Reshaping a minibinder against a bacterial phosphatase

The target is a protein-serine/threonine phosphatase from Tetragenococcus muriaticus PMC-11-5, or possibly one domain of it. The site spans helices, strands and loops, and is rich in hydrophobic side chains.

Target sequence: MGSLESFLHEHIDEEYSPTEIALMMKHYYKDLLAFLAELPLYYEWEQYVFVHAGVDLSKKDWHDSTEEDFLWIREPFHKKKNRTGKTIVFGHTPTFFLHGDNDRSDLWISDDKIGIDGGAVYGGSLHGVVFDKNGLKADHIIRKQ

Starting 70-residue binder: MTSYDTFLLPPKVVDDDGEKYSFYFLVVVRVENENGNVDVMAFSFSSDDDDDVSVDDIDAAIEKVIEERQ

Backbone model:
């Protein structure tokens, strides 16, 4: 009776198994994944919340949003009434989509929500938007990259 | 006089079909002026294998807005 385990170990030297390939790929990206996992999901300053995609406005406290919502939410956030008392500045969904007009890349401002993603990778605009404690101060349109 | 106190970087988008990665991120820059007033700037960037946004491009955009806001 030969050991199956011993047989497998003898052949692993000559090529990598699918499991080994998956482990090598996971290790190669480990430092990048660790760095991305340490990034904050939002930045809260004065009356503002800066966030990649949005927040779950169905929560009593928007801080209880899931990580998935902070990073990926779309239409539920765009449509629901903002009762947080905060102005929520977000990207992820291009403003042409929010405006319903492919020729628009200007900011989308509605219900204390400010969409700043001008869809630069789709031929739109890159915005640099300036805020102070009194409100939206300026919108600088940087040409597409 | 100009400092970058905070960058808010959203998570990556990873294509598990395995060979392209696109990154969509919000960069937040806190600027404290000499008079003690604070401005916060926000940019929505994206990057992928075919359409790089380099660190130099991000820095140039930030510096341009810093100059123009004054």
């Amino acid at each position: 009776m030969g050991s199956l385990e011993s047989f497998l170990h003898e052949h692993i030297d000559e090529e990598y198994s699918p499991t080994e390939i998956a482990l090598m790929m996971k290790h190669y990206y480990k430092d990048l994944l660790a760095f991305l996992a340490e990034l904050p999901l939002y930045y809260e300053w004065e009356q503002y919340v800066f966030v990649h995609a949005g927040v779950d406005l169905s929560k009593k406290d928007w801080h209880d949003s899931t990580e998935e919502d902070f990073l990926w939410i779309r239409e539920p956030f765009h449509k629901k009434k903002n009762r947080t008392g905060k102005t929520i500045v977000f990207g992820h969904t291009p403003t042409f989509f929010l405006h319903g007009d492919n020729d628009r890349s200007d900011l989308w401002i509605s219900d204390d929500k400010i969409g700043i993603d001008g869809g630069a990778v789709y031929g739109g605009s890159l915005h640099g938007v300036v805020f102070d404690k009194n409100g939206l101060k300026a919108d600088h349109i940087i040409r597409k990259q | 006089m100009t400092s970058y106190d905070t960058f808010l970087l959203p998570p990556k988008v990873v294509d598990d079909d395995g060979e392209k990665y696109s990154f969509y991120f919000l960069v937040v820059v806190r600027v404290e002026n000499e008079n003690g007033n604070v401005d916060v700037m926000a940019f929505s960037f994206s990057s992928d294998d075919d359409d790089d946004v380099s660190v130099d491009d991000i820095d140039a955009a930030i510096e341009k807005v810093i100059e123009e806001r004054q």

All structures and outcomes here are computed rather than measured, with the effect of each change judged from a predicted complex. Each mutant is built on the incumbent, the best design so far. Substituted residues are always the binder's, and the partners they touch are the target's.

Problem: Binder L26, on strand 3, rests against target F50, V51 and I116, while V65, on the binder's helix, meets H140 and I142. What do L26I and V65I do?

Solution: Predicted affinity falls, and the starting design stays. I26 keeps only I116, and I65 only H140. Isoleucine's shape may fit less well, though the substitutions are not tested separately.

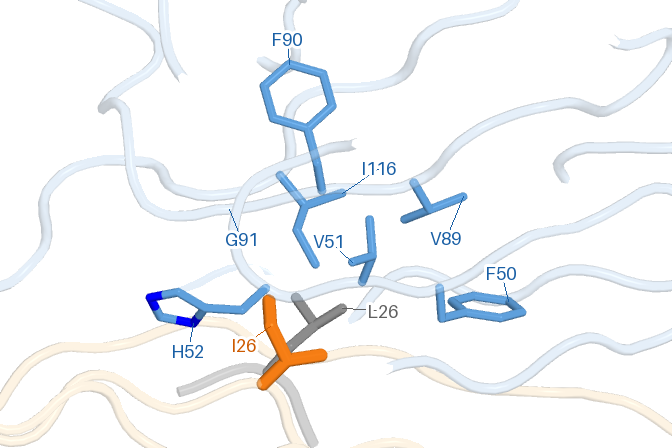
L26I beside target F50, V51 and I116, with the old side chain gray, the new one orange and target residues blue. These views use one predicted model apiece and draw its polar contacts as dashes; the text follows the consensus of the predictions, so the two can differ.

Problem: Binder L8, on strand 1, grazes target P40, and F43, on strand 4, lies against G128 and I142. How do L8M and F43M fare?

Solution: The mutant comes out behind in the prediction. M8 only brushes L39 and P40, while M43 loses I142 and skims I116, H127 and G128. A flexible chain may replace the ring's broad surface poorly.

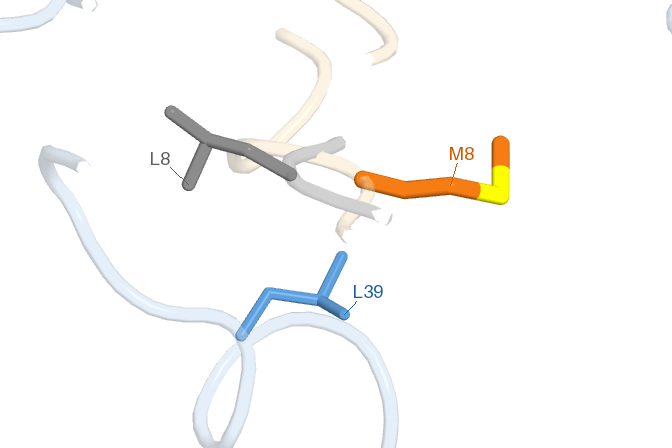
L8M near target L39, with the old binder laid onto the new pose.

Problem: Binder M41, on strand 4, touches target V130, and helix residue V53 has no steady partner. What follows from M41V and V53T?

Solution: Predicted affinity holds about level, so neither is kept. V41 retains V130 and adds G128, while T53 remains unengaged. A shorter hydrophobic side chain seems sufficient at position 41.

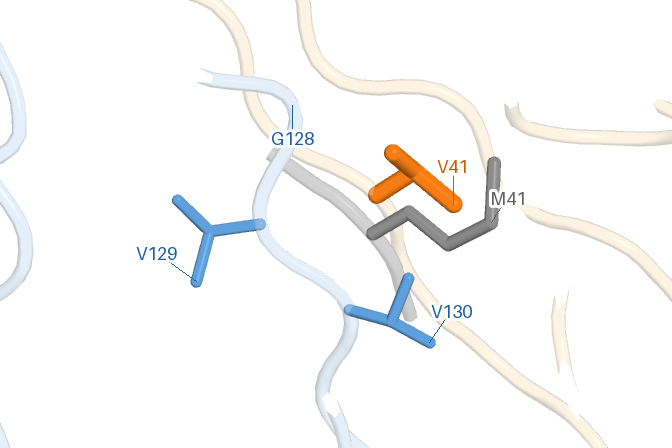
M41V beside target G128, V129 and V130.

Problem: Binder loop residue P10 lightly touches target L39 and H52, and D15, on strand 2, makes no lasting contact. What happens with P10R and D15E?

Solution: The modelled interface improves, and this mutant becomes the incumbent. R10 hydrogen-bonds to the backbone of A37 and L39, pairs its own backbone with P40, lies along L41 and L71, and forms a salt bridge with E67. Since E15 finds no partner, arginine's reach and charge are the likelier cause.

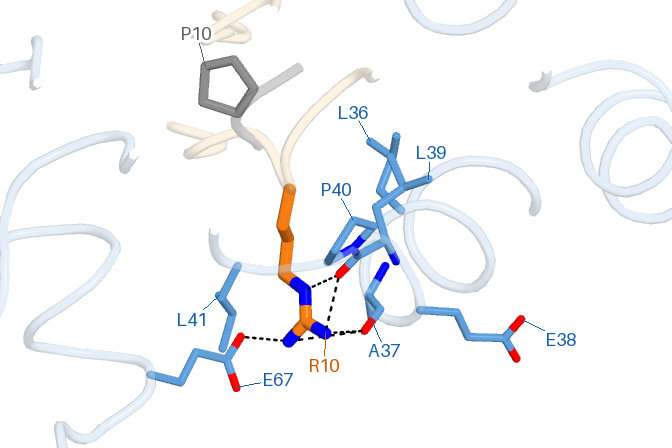
P10R among target A37, L39, P40, L41 and E67.

Problem: Binder D39, on strand 4, touches target V130 and forms a salt bridge with K137, but sits near the like-charged D132. V65 still meets H140 and I142. What do D39F and V65I bring?

Solution: Predicted affinity rises, and both carry forward. F39 keeps V130, and I65 keeps H140. Relief from repulsion may outweigh the lost salt bridge. V65I has now appeared in both a loser and a winner, so its own effect is unclear.

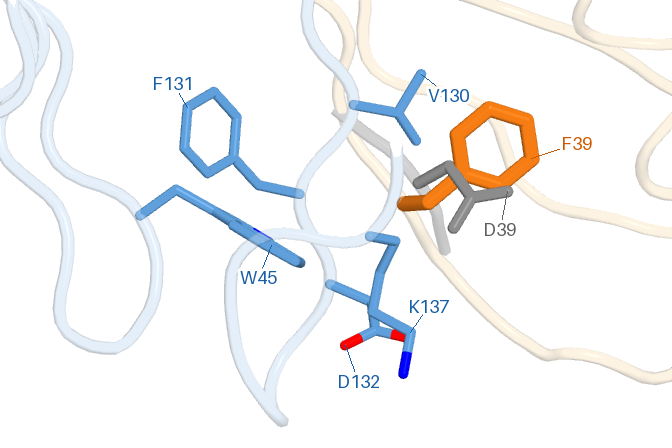
D39F near target V130, D132 and K137.

Problem: Binder V28, on strand 3, sits against target Y43 and F50, and V53 now touches L126. What comes of V28A and V53S?

Solution: The mutant comes out ahead in the prediction and takes over as incumbent. A28 retains both aromatic partners, S53 hydrogen-bonds to R143, and binder R30 gains a hydrogen bond to target Y43. Reduced crowding, the new polar contacts or both could be responsible.

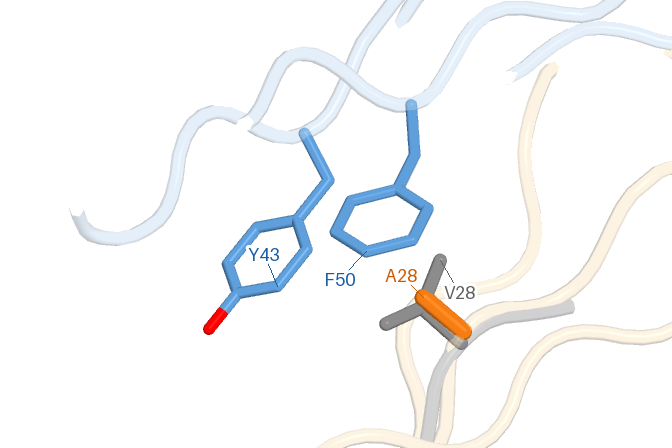
V28A beside target Y43 and F50.

Problem: Binder F7, on strand 1, contacts target Y43, while L26 now meets F90 and I116. How does the design respond to F7I and L26F?

Solution: The modelled interface deteriorates. I7 keeps Y43, and F26 adds neighbours including F50, V51 and V89, but binder L9 loses target F50 and binder R10 loses L71. The larger ring may win its contacts at the expense of others.

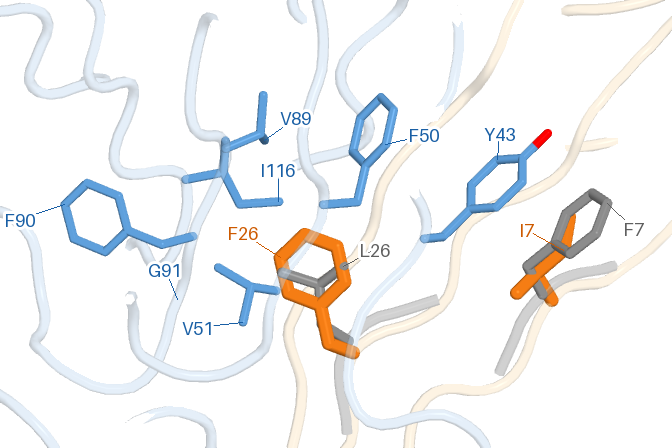
L26F and F7I with target Y43, F50, V51, F90 and I116.

Problem: Binder L8 now rests on target I12 and L39. K12, on strand 2, touches H52 and W72 and hydrogen-bonds to H92, close to the positive R74. What about L8P and K12S?

Solution: The prediction is essentially unchanged, and the incumbent stays. P8 keeps L39, while S12 touches W72 and hydrogen-bonds to H52. Less repulsion may offset the reduced packing.

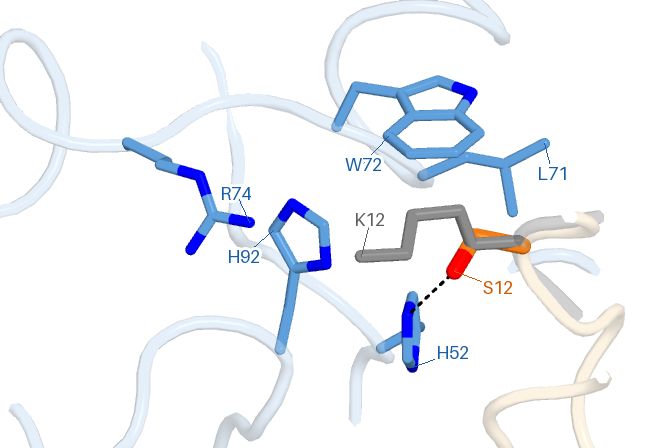
K12S among target H52, W72, R74 and H92.

Problem: Binder loop residue L9 nestles against target Y42, F50 and V51. V40, on strand 4, meets W45 and F50 and pairs backbones with F131. Where do L9Y and V40Y lead?

Solution: Predicted affinity falls sharply. Y9 trades V51 for Y43, while Y40 keeps its partners and hydrogen-bonds to Y43. Binder A28 loses that same target residue, suggesting that the added rings crowd a snug patch.

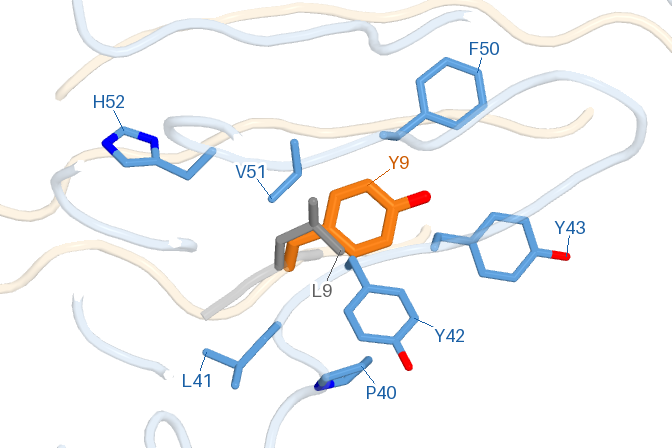
L9Y beside target Y42, Y43, F50 and V51.

Problem: Binder R10 links the target backbone at A37 and L39 with E67, while R30, on strand 3, hydrogen-bonds to Y43 and touches W45. What is the effect of R10I and R30A?

Solution: The mutant comes out far behind in the prediction. The binder cannot be placed reliably, so no new contacts can be described. Losing the arginines' polar bonds is a plausible cause, though their shares cannot be separated.

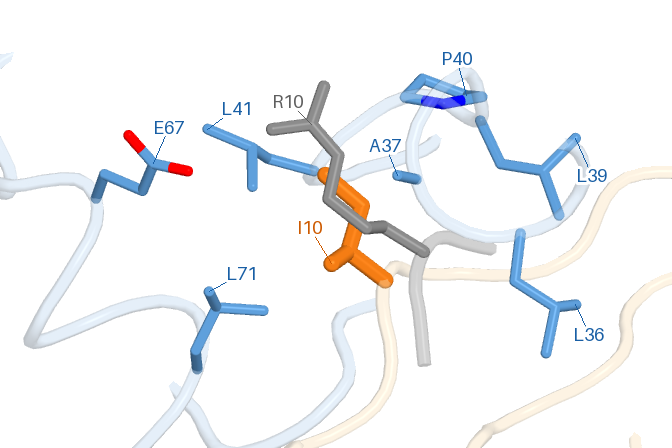
R10I with target A37, L39, E67 and L71.

Problem: Binder loop residue D48 grazes target M1, and helix residue D57 forms a salt bridge with R143. How do D48I and D57Q compare?

Solution: Predicted affinity hardly moves, and neither is adopted. I48 finds V121, while Q57 touches K144 and hydrogen-bonds to the R143 backbone. These gains may balance the loss of the salt bridge and of binder S53's bond to R143.

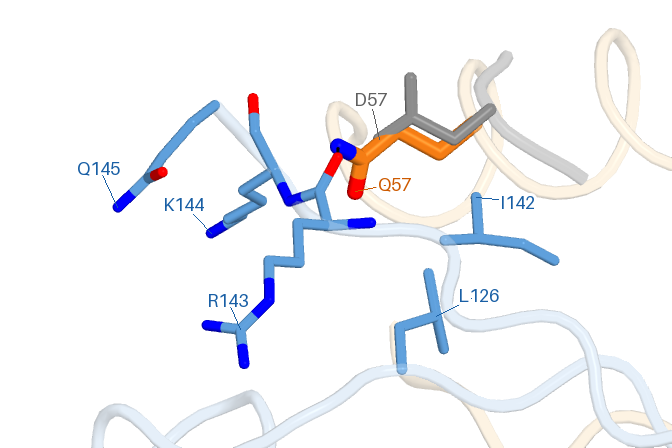
D57Q near target I142, R143 and K144.

Problem: Binder Y4, on strand 1, leans on target H11. A42, on strand 4, touches F50 and pairs backbones with V129. What results from Y4E and A42T?

Solution: The modelled interface deteriorates severely. The binder shifts, E4 only skims target E15, and T42 meets I116 instead of F50 and V129. Threonine's branch may disrupt the strand pairing, though losing the tyrosine could also matter.

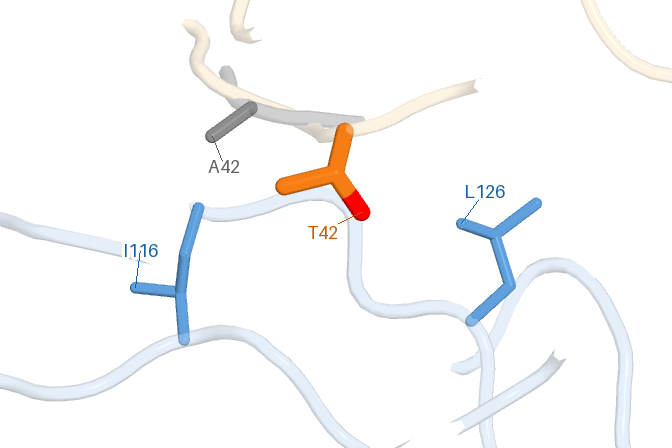
A42T near target I116 and L126, with the old binder laid onto the new pose.

Problem: Binder K12 still contacts target H52, W72 and H92 near R74, and Y21, on strand 3, lies against Y29 and L33. What do K12E and Y21F change?

Solution: The prediction is roughly a tie, leaving the incumbent in place. E12 hydrogen-bonds to both histidines, and F21 keeps the same partners. Neither the positive charge nor the hydroxyl appears essential.

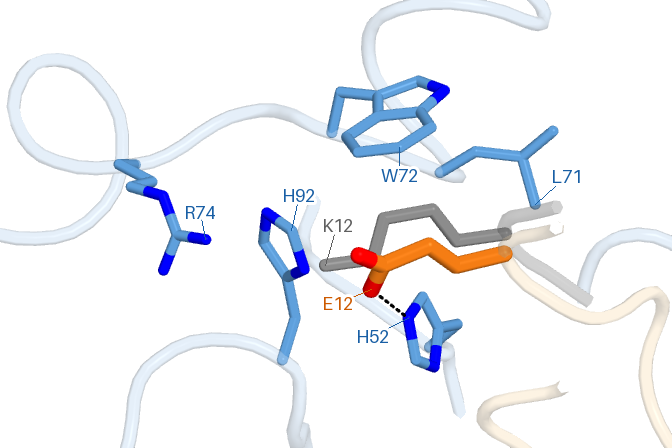
K12E among target H52, W72, R74 and H92.

Problem: Binder L9 contacts target Y42, F50 and V51, and helix residue I62 just reaches H11. How do L9M and I62V turn out?

Solution: Predicted affinity is about the same, and neither carries forward. V62 has no steady partner, and M9 trades V51 for Y43, as tyrosine did. That trade therefore seems tolerable, pointing to ring bulk at position 9 or 40 in the earlier loss.

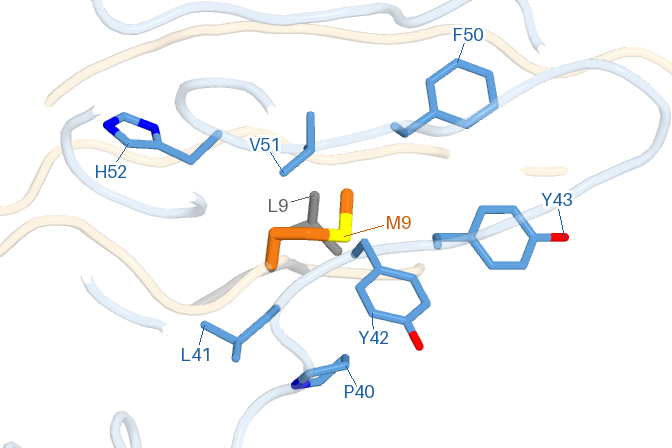
L9M beside target Y42, Y43, F50 and V51.

Problem: Binder R10 retains its bonds to the target backbone and E67, while loop residue D49 touches M1 and hydrogen-bonds to Y29. What happens when R10I comes with D49K?

Solution: Predicted affinity falls steeply. I10 preserves much of the packing and the P40 backbone pairing, but loses the salt bridge and the hydrogen bonds to A37 and L39. K49 merely brushes target K26. Both R10I mutants fare badly, suggesting that arginine's polar tip matters, although neither isolates it.

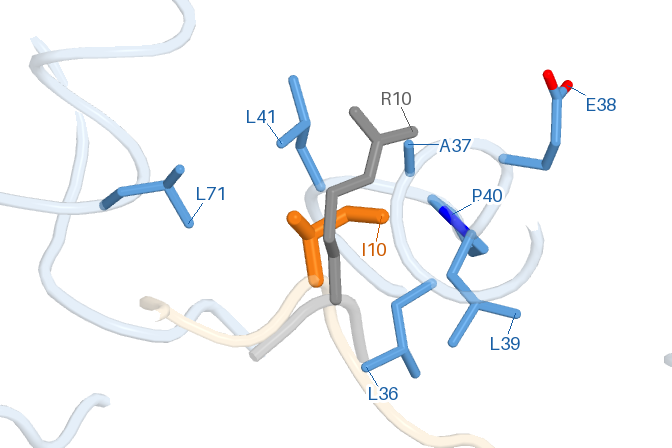
R10I among target A37, L39, P40, L41 and L71.

Problem: Binder F43 covers target G128 and I142, and helix residue R69 touches V130. What do F43I and R69Q yield?

Solution: The mutant comes out behind in the prediction. I43 keeps only I142, while Q69 retains V130 and hydrogen-bonds to H140. As with methionine, the replacement at position 43 seems unable to span the surface that phenylalanine covers.

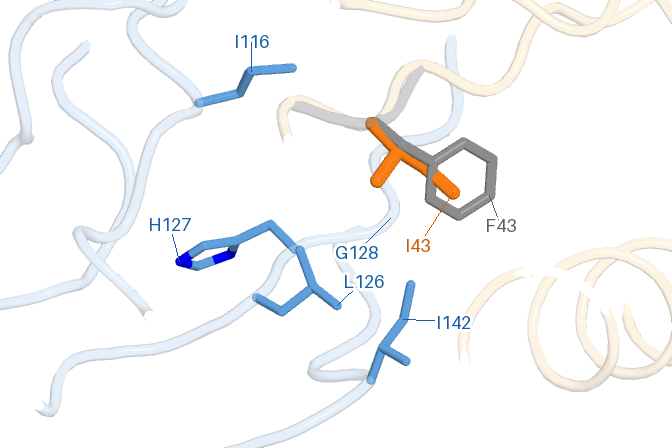
F43I near target H127, G128 and I142.

The best design overall carries P10R, D15E, V28A, D39F, V53S and V65I. It comes out far ahead of the start in the prediction, with a confidently modelled interface.

Final sequence: MTSYDTFLLRPKVVEDDGEKYSFYFLVAVRVENENGNVFVMAFSFSSDDDDDSSVDDIDAAIEKIIEERQ

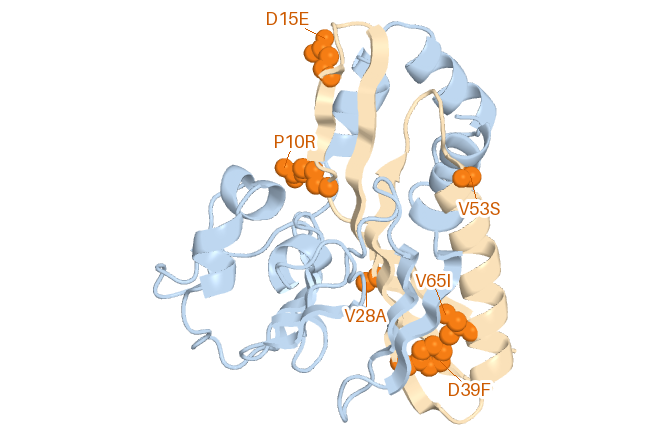
The final complex, with the target pale blue, the binder pale orange and side chains that differ from the start as orange spheres.

Against this target, the predictions favor arginine at binder position 10, reaching the target backbone at A37 and L39 and the charge of E67. They also favor compact side chains at binder positions 28, 40 and 42, around target F50, with the latter two pairing backbones with F131 and V129. Leucine suits binder position 26, leucine or methionine position 9, and phenylalanine position 43. An uncharged, hydrophobic residue at position 39, near target D132, and a small hydrogen-bonding one at 53, near R143, both accompany predicted gains. Binder positions 12, 21, 41, 48 and 57 appear more forgiving.

The predictions argue against isoleucine at binder position 10, tyrosines at 9 and 40 together, threonine at 42 alongside glutamate at 4, and removing the ring at 43. Because the substitutions come in pairs, each single-position preference remains an inference.